Scientist: A loop tyrosine stands out at the site we are discussing on a bacterial molybdopterin synthase sulfur carrier subunit. The binder is an antibody Fv.

The target sequence is: MNRTKILFFATLRHQAGVRSTEMDLPEGTTVHQLKQLLIERFPGLDWQVMDHCLASVNQEYCDDETPIPTGAEVAFFPPVSGGSPTIL

The starting Fv is: VH: QVQLVQSGAEVRKPGASVKVSCKASGDISGFYALSWVRQAPGQGLEWMGGIMLGADFTNYAQAFQGRVTITANESTSTAYMELSSLRSEDTAIYYCARFNLQILASDYWGAGTLVTVSS VL: DIQMTQSPSTLSASIGDRVTITCRASEGVSDSLAWYQQKPGKAPKLLIYKASTLESGAPSRFSGSGSGTDFTLTISSLQPDDFATYYCQQGKSINETFGGGTKLEIK

The predicted pose of the binder on its target:
Amino acid sequence: MNRTKILFFATLRHQAGVRSTEMDLPEGTTVHQLKQLLIERFPGLDWQVMDHCLASVNQEYCDDETPIPTGAEVAFFPPVSGGSPTIL
Amino acid sequence: QVQLVQSGAEVRKPGASVKVSCKASGDISGFYALSWVRQAPGQGLEWMGGIMLGADFTNYAQAFQGRVTITANESTSTAYMELSSLRSEDTAIYYCARFNLQILASDYWGAGTLVTVSS
Amino acid sequence: DIQMTQSPSTLSASIGDRVTITCRASEGVSDSLAWYQQKPGKAPKLLIYKASTLESGAPSRFSGSGSGTDFTLTISSLQPDDFATYYCQQGKSINETFGGGTKLEIK
Repeated sequence: MNRTKILFFATLRHQAGVRSTEMDLPEGTTVHQLKQLLIERFPGLDWQVMDHCLASVNQEYCDDETPIPTGAEVAFFPPVSGGSPTIL
Repeated sequence: QVQLVQSGAEVRKPGASVKVSCKASGDISGFYALSWVRQAPGQGLEWMGGIMLGADFTNYAQAFQGRVTITANESTSTAYMELSSLRSEDTAIYYCARFNLQILASDYWGAGTLVTVSS
Repeated sequence: DIQMTQSPSTLSASIGDRVTITCRASEGVSDSLAWYQQKPGKAPKLLIYKASTLESGAPSRFSGSGSGTDFTLTISSLQPDDFATYYCQQGKSINETFGGGTKLEIK
């Protein structure tokens, strides 16, 4: 089991109801699989939003196929206005 | 086409603060962060921090943690970088740049704002 | 923060020369490496992104290669417009970092 810290930003905080959480993940869990687990655990999260989120693992940008290393911090940044930030 | 228009040159005394603005215009849609990068005279480029306003996320270089604050006003498409407790070493040109999150590079740059810190 | 080491810091070359500039990351950045050209009094200009993709409008004599930790910018036949300072930048980490720069001077 891999104790992982998960951070939510912007509207994801509202949807999840927390700014952060911790989960014990099976070894080899990918970012994609974590997104699926989070939808199950947090009923307010929307798969359409989560599927299009930008993710980082230990402050490095990553794709959905990225395996989550032991003790990692995973952050999720939601798409805004159709899946992209539209600010400066 | 994206244009980043920065505020004018500033002169400050040591210990003061300065706030530089960067207004974006043109085709400003897309998935990006706004980065602040400075360059002291005769020196290289130094990333200070960036903001993903739609994601409510700001991050700072370790060297500037505690002295720099990056904010934005979405209604005016303007971002701000404030640097406090100024020293003479902070004399530099301060750039804003659009960091394109699809290519992971800064594809548009402002013209820079000269900040001079002198007694 | 990921440290980016550029070499050489200064390079003297003649028009027509083939020039190489290197950039080394302190940890792997995959292909998330950009090159910028900066002329005196001007903002930097994106030249190459994703290690080897030439930005639109950049001259074809510029090429980039590498992945992981070791990267190279090559100018195949140096032209007068190419005398400038060149910077690499890793974009893999949210804390973007630049190399120290390579000033390319006329010999």

Colleague: That is Tyr61, which the Fv covers along with the strand residues Phe9 and Phe77. H: and L: mark the heavy and light chains, target residues have no prefix, and numbering is sequential along each chain. All structures and binding changes here are computed, and none is confirmed by measurement.

Scientist: Which way does H:Ile28Leu/H:Tyr32Phe/H:Leu34Ile shift affinity?

Colleague: Neither way; predicted affinity is about unchanged, so the start remains the incumbent, our best design so far. In CDR-H1, H:Leu28 and H:Phe32 now graze Val80, while H:Ile34 makes no lasting contact. H:Phe31 gains Pro79 without evident benefit.

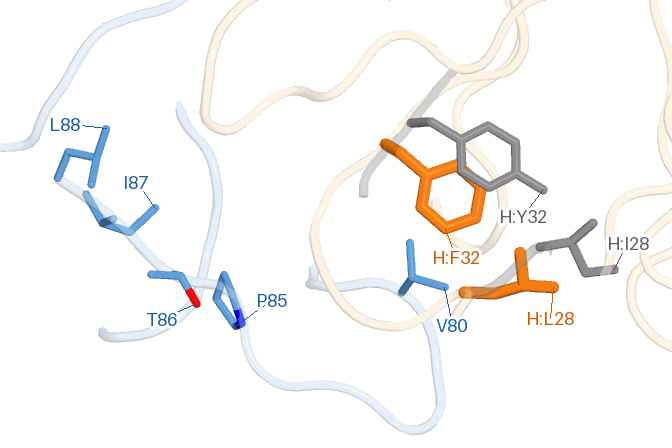
H:Ile28Leu/H:Tyr32Phe near Val80 and Ile87, with old side chains gray, new ones orange and target residues blue. Only one of the repeated predictions is pictured each time, with dashes for its possible hydrogen bonds; the text goes by what most predictions agree on, which may be fewer bonds.

Scientist: Which binds more tightly, H:Ala55Met/H:Phe57Trp or the incumbent?

Colleague: Neither; they are predicted to be equivalent, and the incumbent stays. In CDR-H2, methionine rests against Phe9, Phe77 and Pro78, where alanine hardly reached the target. Tryptophan keeps phenylalanine's partners, Phe9 and Phe77. The extra hydrophobic bulk apparently adds little.

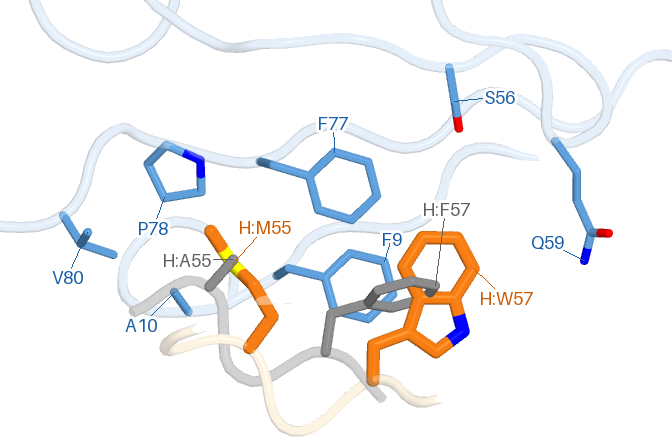
H:Ala55Met/H:Phe57Trp beside Phe9, Phe77 and Pro78.

Scientist: Does H:Ile28Leu/H:Tyr32Phe alone give the target a stronger partner?

Colleague: No, an equivalent one by prediction, so it is not kept. H:Phe31 again meets Pro79, but the swapped residues only brush Ile87 and Leu88 in the target's tail.

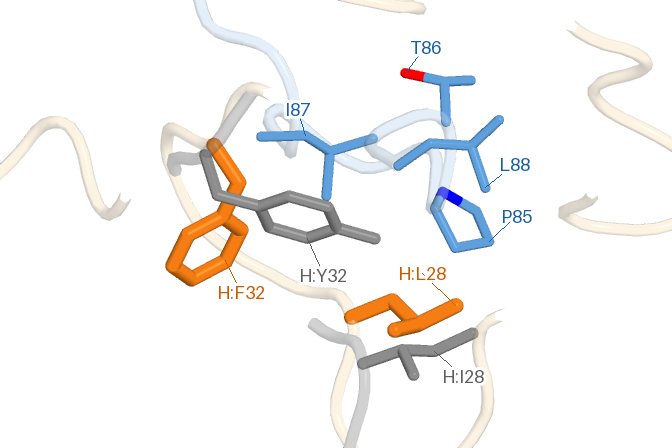
H:Ile28Leu/H:Tyr32Phe near Ile87 and Leu88.

Scientist: Where does H:Asp56Ile/L:Lys92Val move affinity?

Colleague: Downward; predicted affinity drops. H:Asp56 forms a salt bridge with Arg13, while L:Lys92 lies against Glu60 and hydrogen-bonds to Tyr61's backbone. Removing both charges may cost that complementarity, but the variant cannot be placed reliably, so its contacts are unknown.

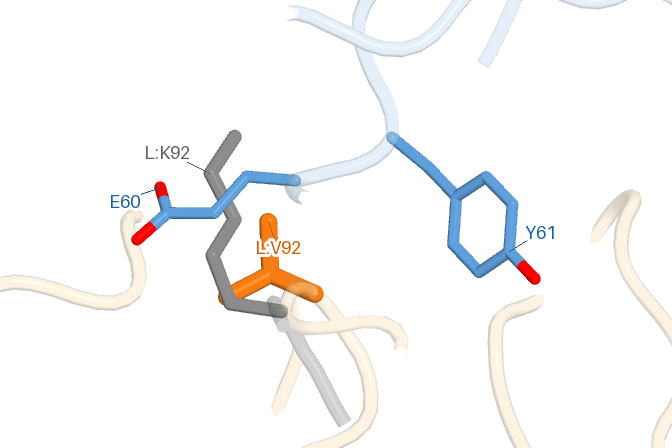
L:Lys92Val with Glu60 and Tyr61.

Scientist: Compare H:Asp56Leu/L:Lys92Met/L:Ile94Leu with the incumbent: which holds tighter?

Colleague: The incumbent is predicted to. The same charges go, along with L:Ile94, which contacts Gln59 and Tyr61 and pairs backbones with Gln59. With no trustworthy structure for the variant, the cause stays uncertain.

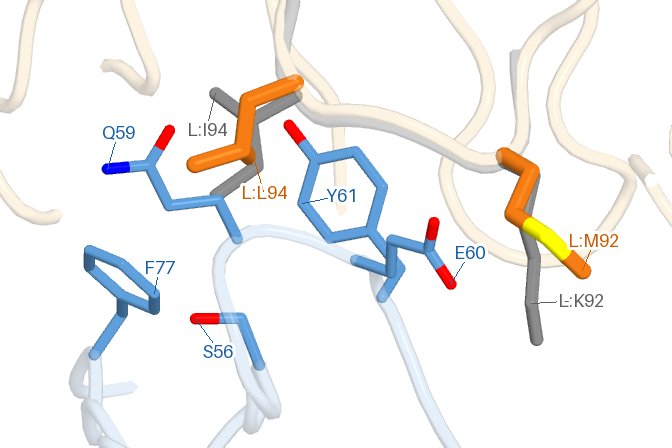
L:Lys92Met/L:Ile94Leu with Gln59, Glu60 and Tyr61.

Scientist: Does H:Phe57Tyr/L:Ile94Phe make a stronger partner?

Colleague: Yes, a stronger one by prediction, and it becomes the incumbent. H:Tyr57 keeps Phe9, gives up Phe77, and hydrogen-bonds to Gln59 and Glu73, as its added hydroxyl allows. L:Phe94 retains isoleucine's contacts and also reaches Ser56 and Phe77. The rings seem to suit the border between aromatic and polar surface, though either could supply the gain.

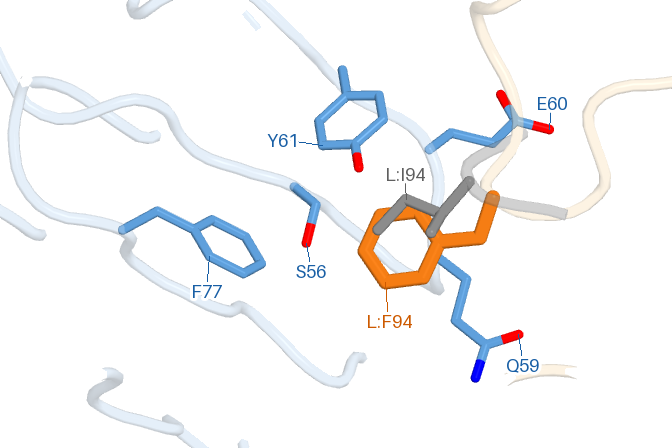
L:Ile94Phe among Ser56, Gln59, Tyr61 and Phe77.

Scientist: In which direction does H:Asp56Gly/H:Tyr57Phe/L:Phe94Val take affinity?

Colleague: Downward, as modelled. H:Phe57 regains Phe77 but lacks the hydrogen bonds, and L:Val94 falls short of Ser56 and Phe77. H:Asp56 has no stable contact in this incumbent, so the other swaps are likelier causes.

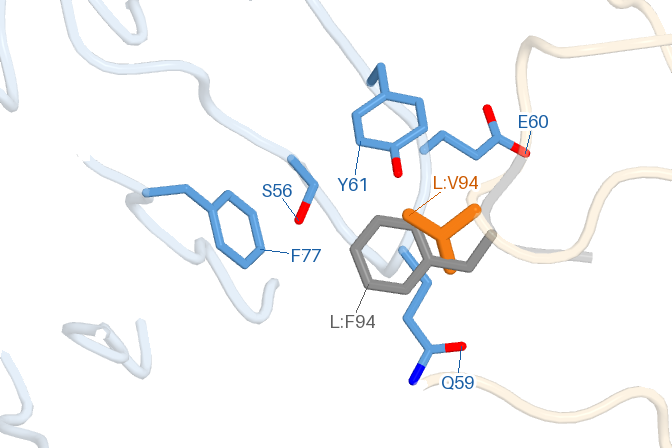
L:Phe94Val with Ser56, Tyr61 and Phe77.

Scientist: Between H:Ala55Ser/L:Phe94Val and the incumbent, which binds better?

Colleague: The incumbent, by a large predicted margin. Serine keeps alanine's contact with Phe9, but valine again loses Ser56 and Phe77. The Fv shifts, and H:Tyr57 loses its bond to Gln59, suggesting that these positions support each other.

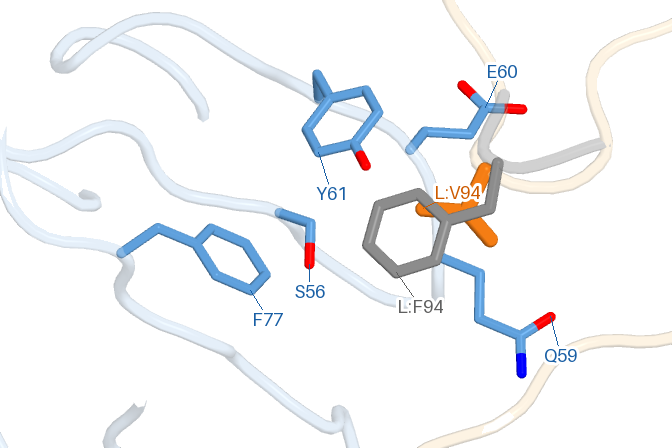
L:Phe94Val with Ser56, Gln59 and Phe77.

Scientist: Is H:Tyr57Leu/L:Gly91Phe a stronger partner?

Colleague: No, it is computed to be far weaker. Leucine touches Phe9 and Phe77 but cannot bond to Gln59 or Glu73. L:Phe91 only skims Tyr61, as glycine does. A new hydrogen bond from H:Gln102 to Val80's backbone apparently cannot compensate.

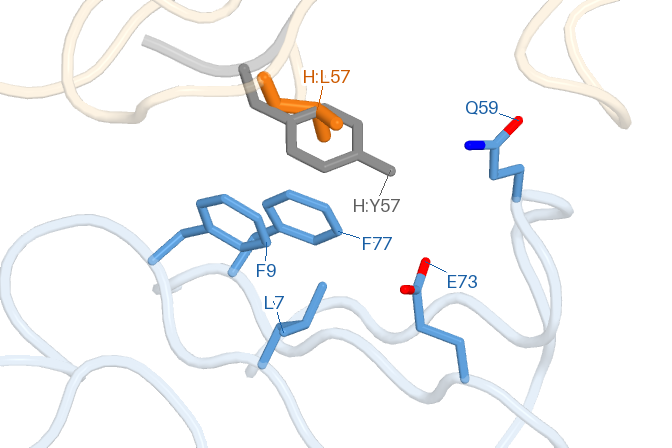
H:Tyr57Leu with Phe9, Gln59, Glu73 and Phe77.

Scientist: How does affinity move with H:Phe31Met/L:Phe94Ile?

Colleague: It is expected to fall. H:Met31 finds Leu54 and Pro79, where phenylalanine has no steady partner. However, L:Ile94 gives up Ser56 and Phe77, H:Ala55 leaves Phe9, and H:Tyr57 loses Gln59.

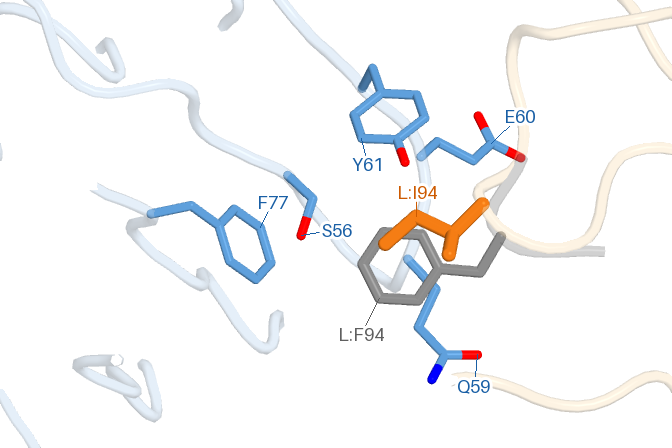
L:Phe94Ile with Ser56, Gln59 and Phe77.

Scientist: Which is tighter, H:Gln102Ile/L:Phe94Ile or the incumbent?

Colleague: The incumbent, according to the prediction. H:Ile102 loses a faint contact with Val80, and L:Ile94 again misses Ser56 and Phe77. H:Ala55 trades Phe9 for Phe77, which H:Tyr57 also reaches, but that seems a poor substitute for the light-chain ring.

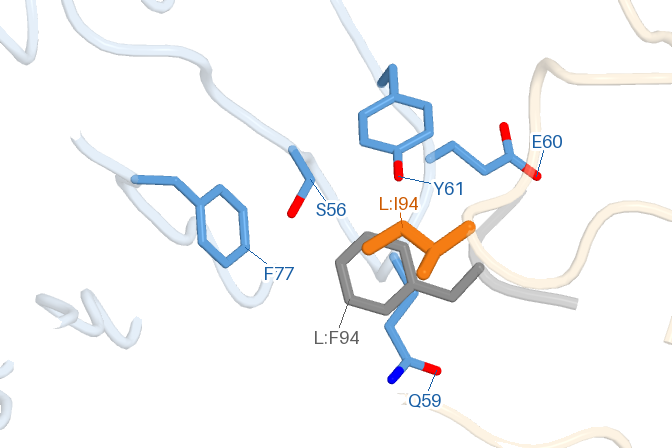
L:Phe94Ile with Ser56, Tyr61 and Phe77.

Scientist: Does the target get a stronger partner in H:Phe31Tyr/H:Tyr57Phe?

Colleague: No, a weaker one, as computed. H:Tyr31 gains Phe77 and Pro78, while H:Phe57 keeps Phe9 but loses the bonds to Gln59 and Glu73. With L:Phe94 still present, this suggests that H:Tyr57's hydroxyl matters, though the swap is not isolated.

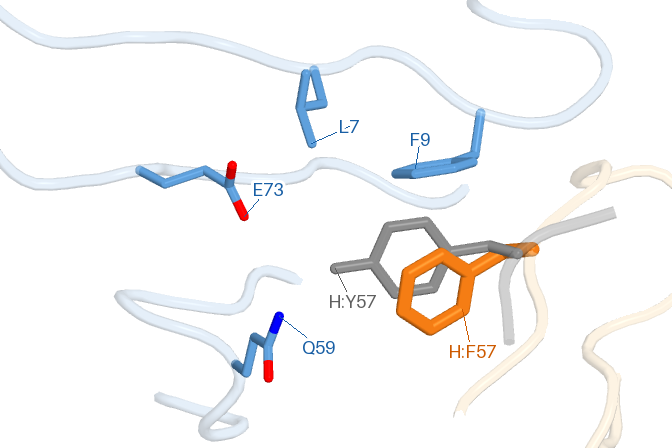
H:Tyr57Phe with Phe9, Gln59 and Glu73.

Scientist: Which way does H:Gly54Ser/L:Gly91Thr/L:Ser93Phe push affinity?

Colleague: Steeply downward, by prediction. The original contacts are light: H:Gly54 with Ala10, L:Gly91 with Tyr61, and L:Ser93 with Gln59 and Glu60. Larger side chains might disturb the loops, but no dependable arrangement emerges to show it.

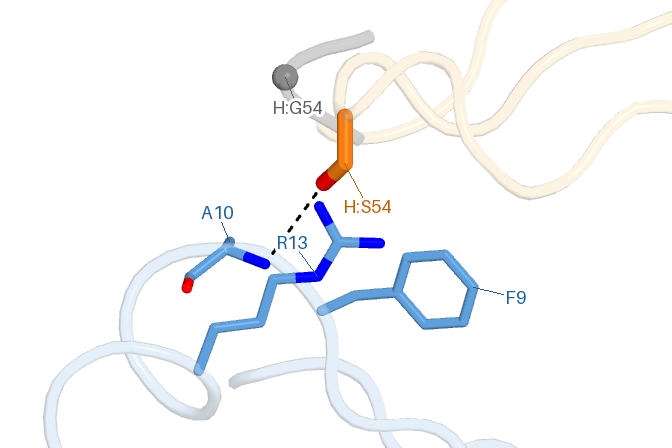
H:Gly54Ser with Phe9, Ala10 and Arg13.

Scientist: Set H:Gly54Ser/H:Leu104Gly against the incumbent: which binds more tightly?

Colleague: The incumbent is predicted to, by far. Serine still only grazes Ala10, while glycine removes a CDR-H3 side chain that leans on Tyr61. Uncovering that ring is a plausible cost.

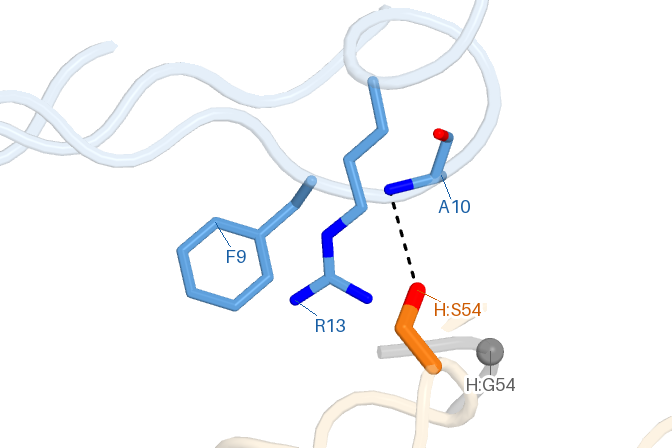
H:Gly54Ser near Ala10 and Arg13.

Scientist: Would H:Tyr57Thr/H:Phe99Tyr/L:Gly91Ser be a stronger partner?

Colleague: No, a much weaker one is expected. Threonine is probably too short to span Phe9, Gln59 and Glu73, and the other swaps add hydroxyls where H:Phe99 meets Tyr61 and L:Gly91 brushes it. The variant's placement is too uncertain to confirm either idea.

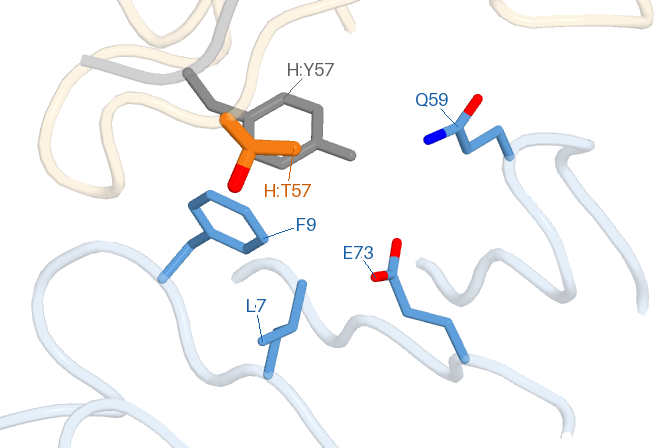
H:Tyr57Thr with Phe9, Gln59 and Glu73.

Scientist: What direction does affinity take with H:Gly54Asp/H:Ile103Tyr?

Colleague: Upward; predicted affinity rises, and this variant becomes the incumbent. Where glycine hardly meets Ala10, H:Asp54 sits against it and hydrogen-bonds to its backbone. It also engages Arg13 through a salt bridge and its own backbone, and H:Asn59 gains a bond to Gln59. Neither H:Ile103 nor H:Tyr103 holds a steady contact here, so charge pairing is the likelier explanation.

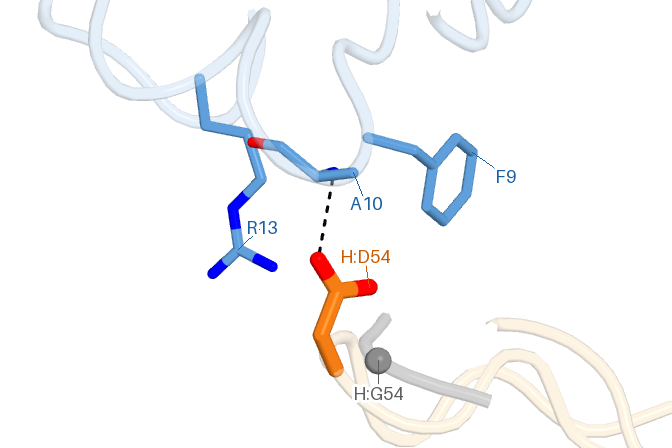
H:Gly54Asp with Phe9, Ala10 and Arg13.

Scientist: Which binds more tightly, H:Gly30Asp/H:Met52Phe/H:Leu104Arg or this incumbent?

Colleague: The variant is predicted to, and it takes over. Glycine only skims Val80, whereas H:Asp30 settles against Val80 and Ser81, bonding to Ser81's backbone and side chain. H:Phe52 keeps methionine's partners, Phe9 and Phe77, and H:Arg104 still covers Tyr61, as arginine's long, flat-ended side chain can. As the Fv shifts, H:Phe31 gains Phe9, Ala10 and Phe77, while H:Tyr32 leaves Ala10. No single swap can take the credit.

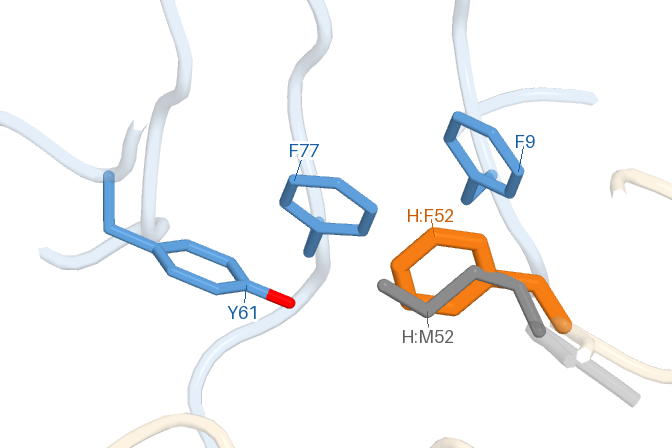
H:Met52Phe with Phe9, Tyr61 and Phe77.

Scientist: Which design is best overall?

Colleague: The one carrying H:Gly30Asp/H:Met52Phe/H:Gly54Asp/H:Phe57Tyr/H:Ile103Tyr/H:Leu104Arg/L:Ile94Phe. It is predicted to bind far better than the start, with a confidently modelled interface.

Its sequence is: VH: QVQLVQSGAEVRKPGASVKVSCKASGDISDFYALSWVRQAPGQGLEWMGGIFLDADYTNYAQAFQGRVTITANESTSTAYMELSSLRSEDTAIYYCARFNLQYRASDYWGAGTLVTVSS VL: DIQMTQSPSTLSASIGDRVTITCRASEGVSDSLAWYQQKPGKAPKLLIYKASTLESGAPSRFSGSGSGTDFTLTISSLQPDDFATYYCQQGKSFNETFGGGTKLEIK

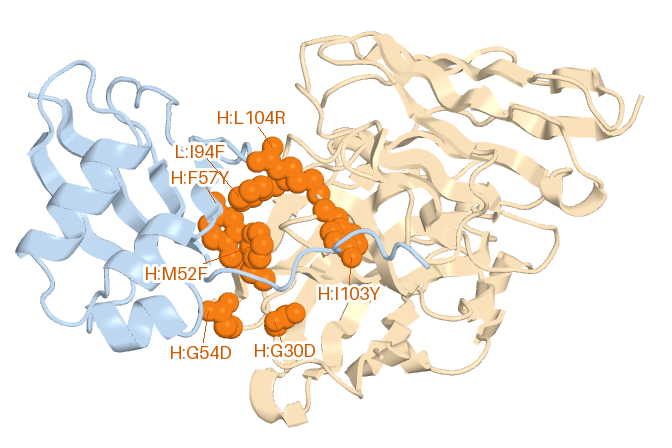
The final complex, with the target pale blue, the binder pale orange and side chains that differ from the start as orange spheres.

Scientist: What does this target want from a binder?

Colleague: The predictions favor a well-covered aromatic center. H:Phe31 and H:Phe52 meet Phe9 and Phe77, while H:Phe99, H:Leu101 and a long side chain such as H:Arg104 surround Tyr61. L:Phe94 bridges Tyr61 and Phe77, and it and L:Lys92 make backbone bonds to Gln59 and Tyr61, respectively.

Around that center, they favor matched polar groups: H:Tyr57 for Gln59 and Glu73, H:Asp54 for Ala10 and Arg13, and H:Asp30 for Ser81.

They disfavor variants that shrink L:Phe94, replace H:Tyr57, enlarge L:Gly91, put serine at H:54 or glycine at H:104, or make both H:Asp56 and L:Lys92 hydrophobic. Because the swaps come in groups, each preference at a single position remains an inference.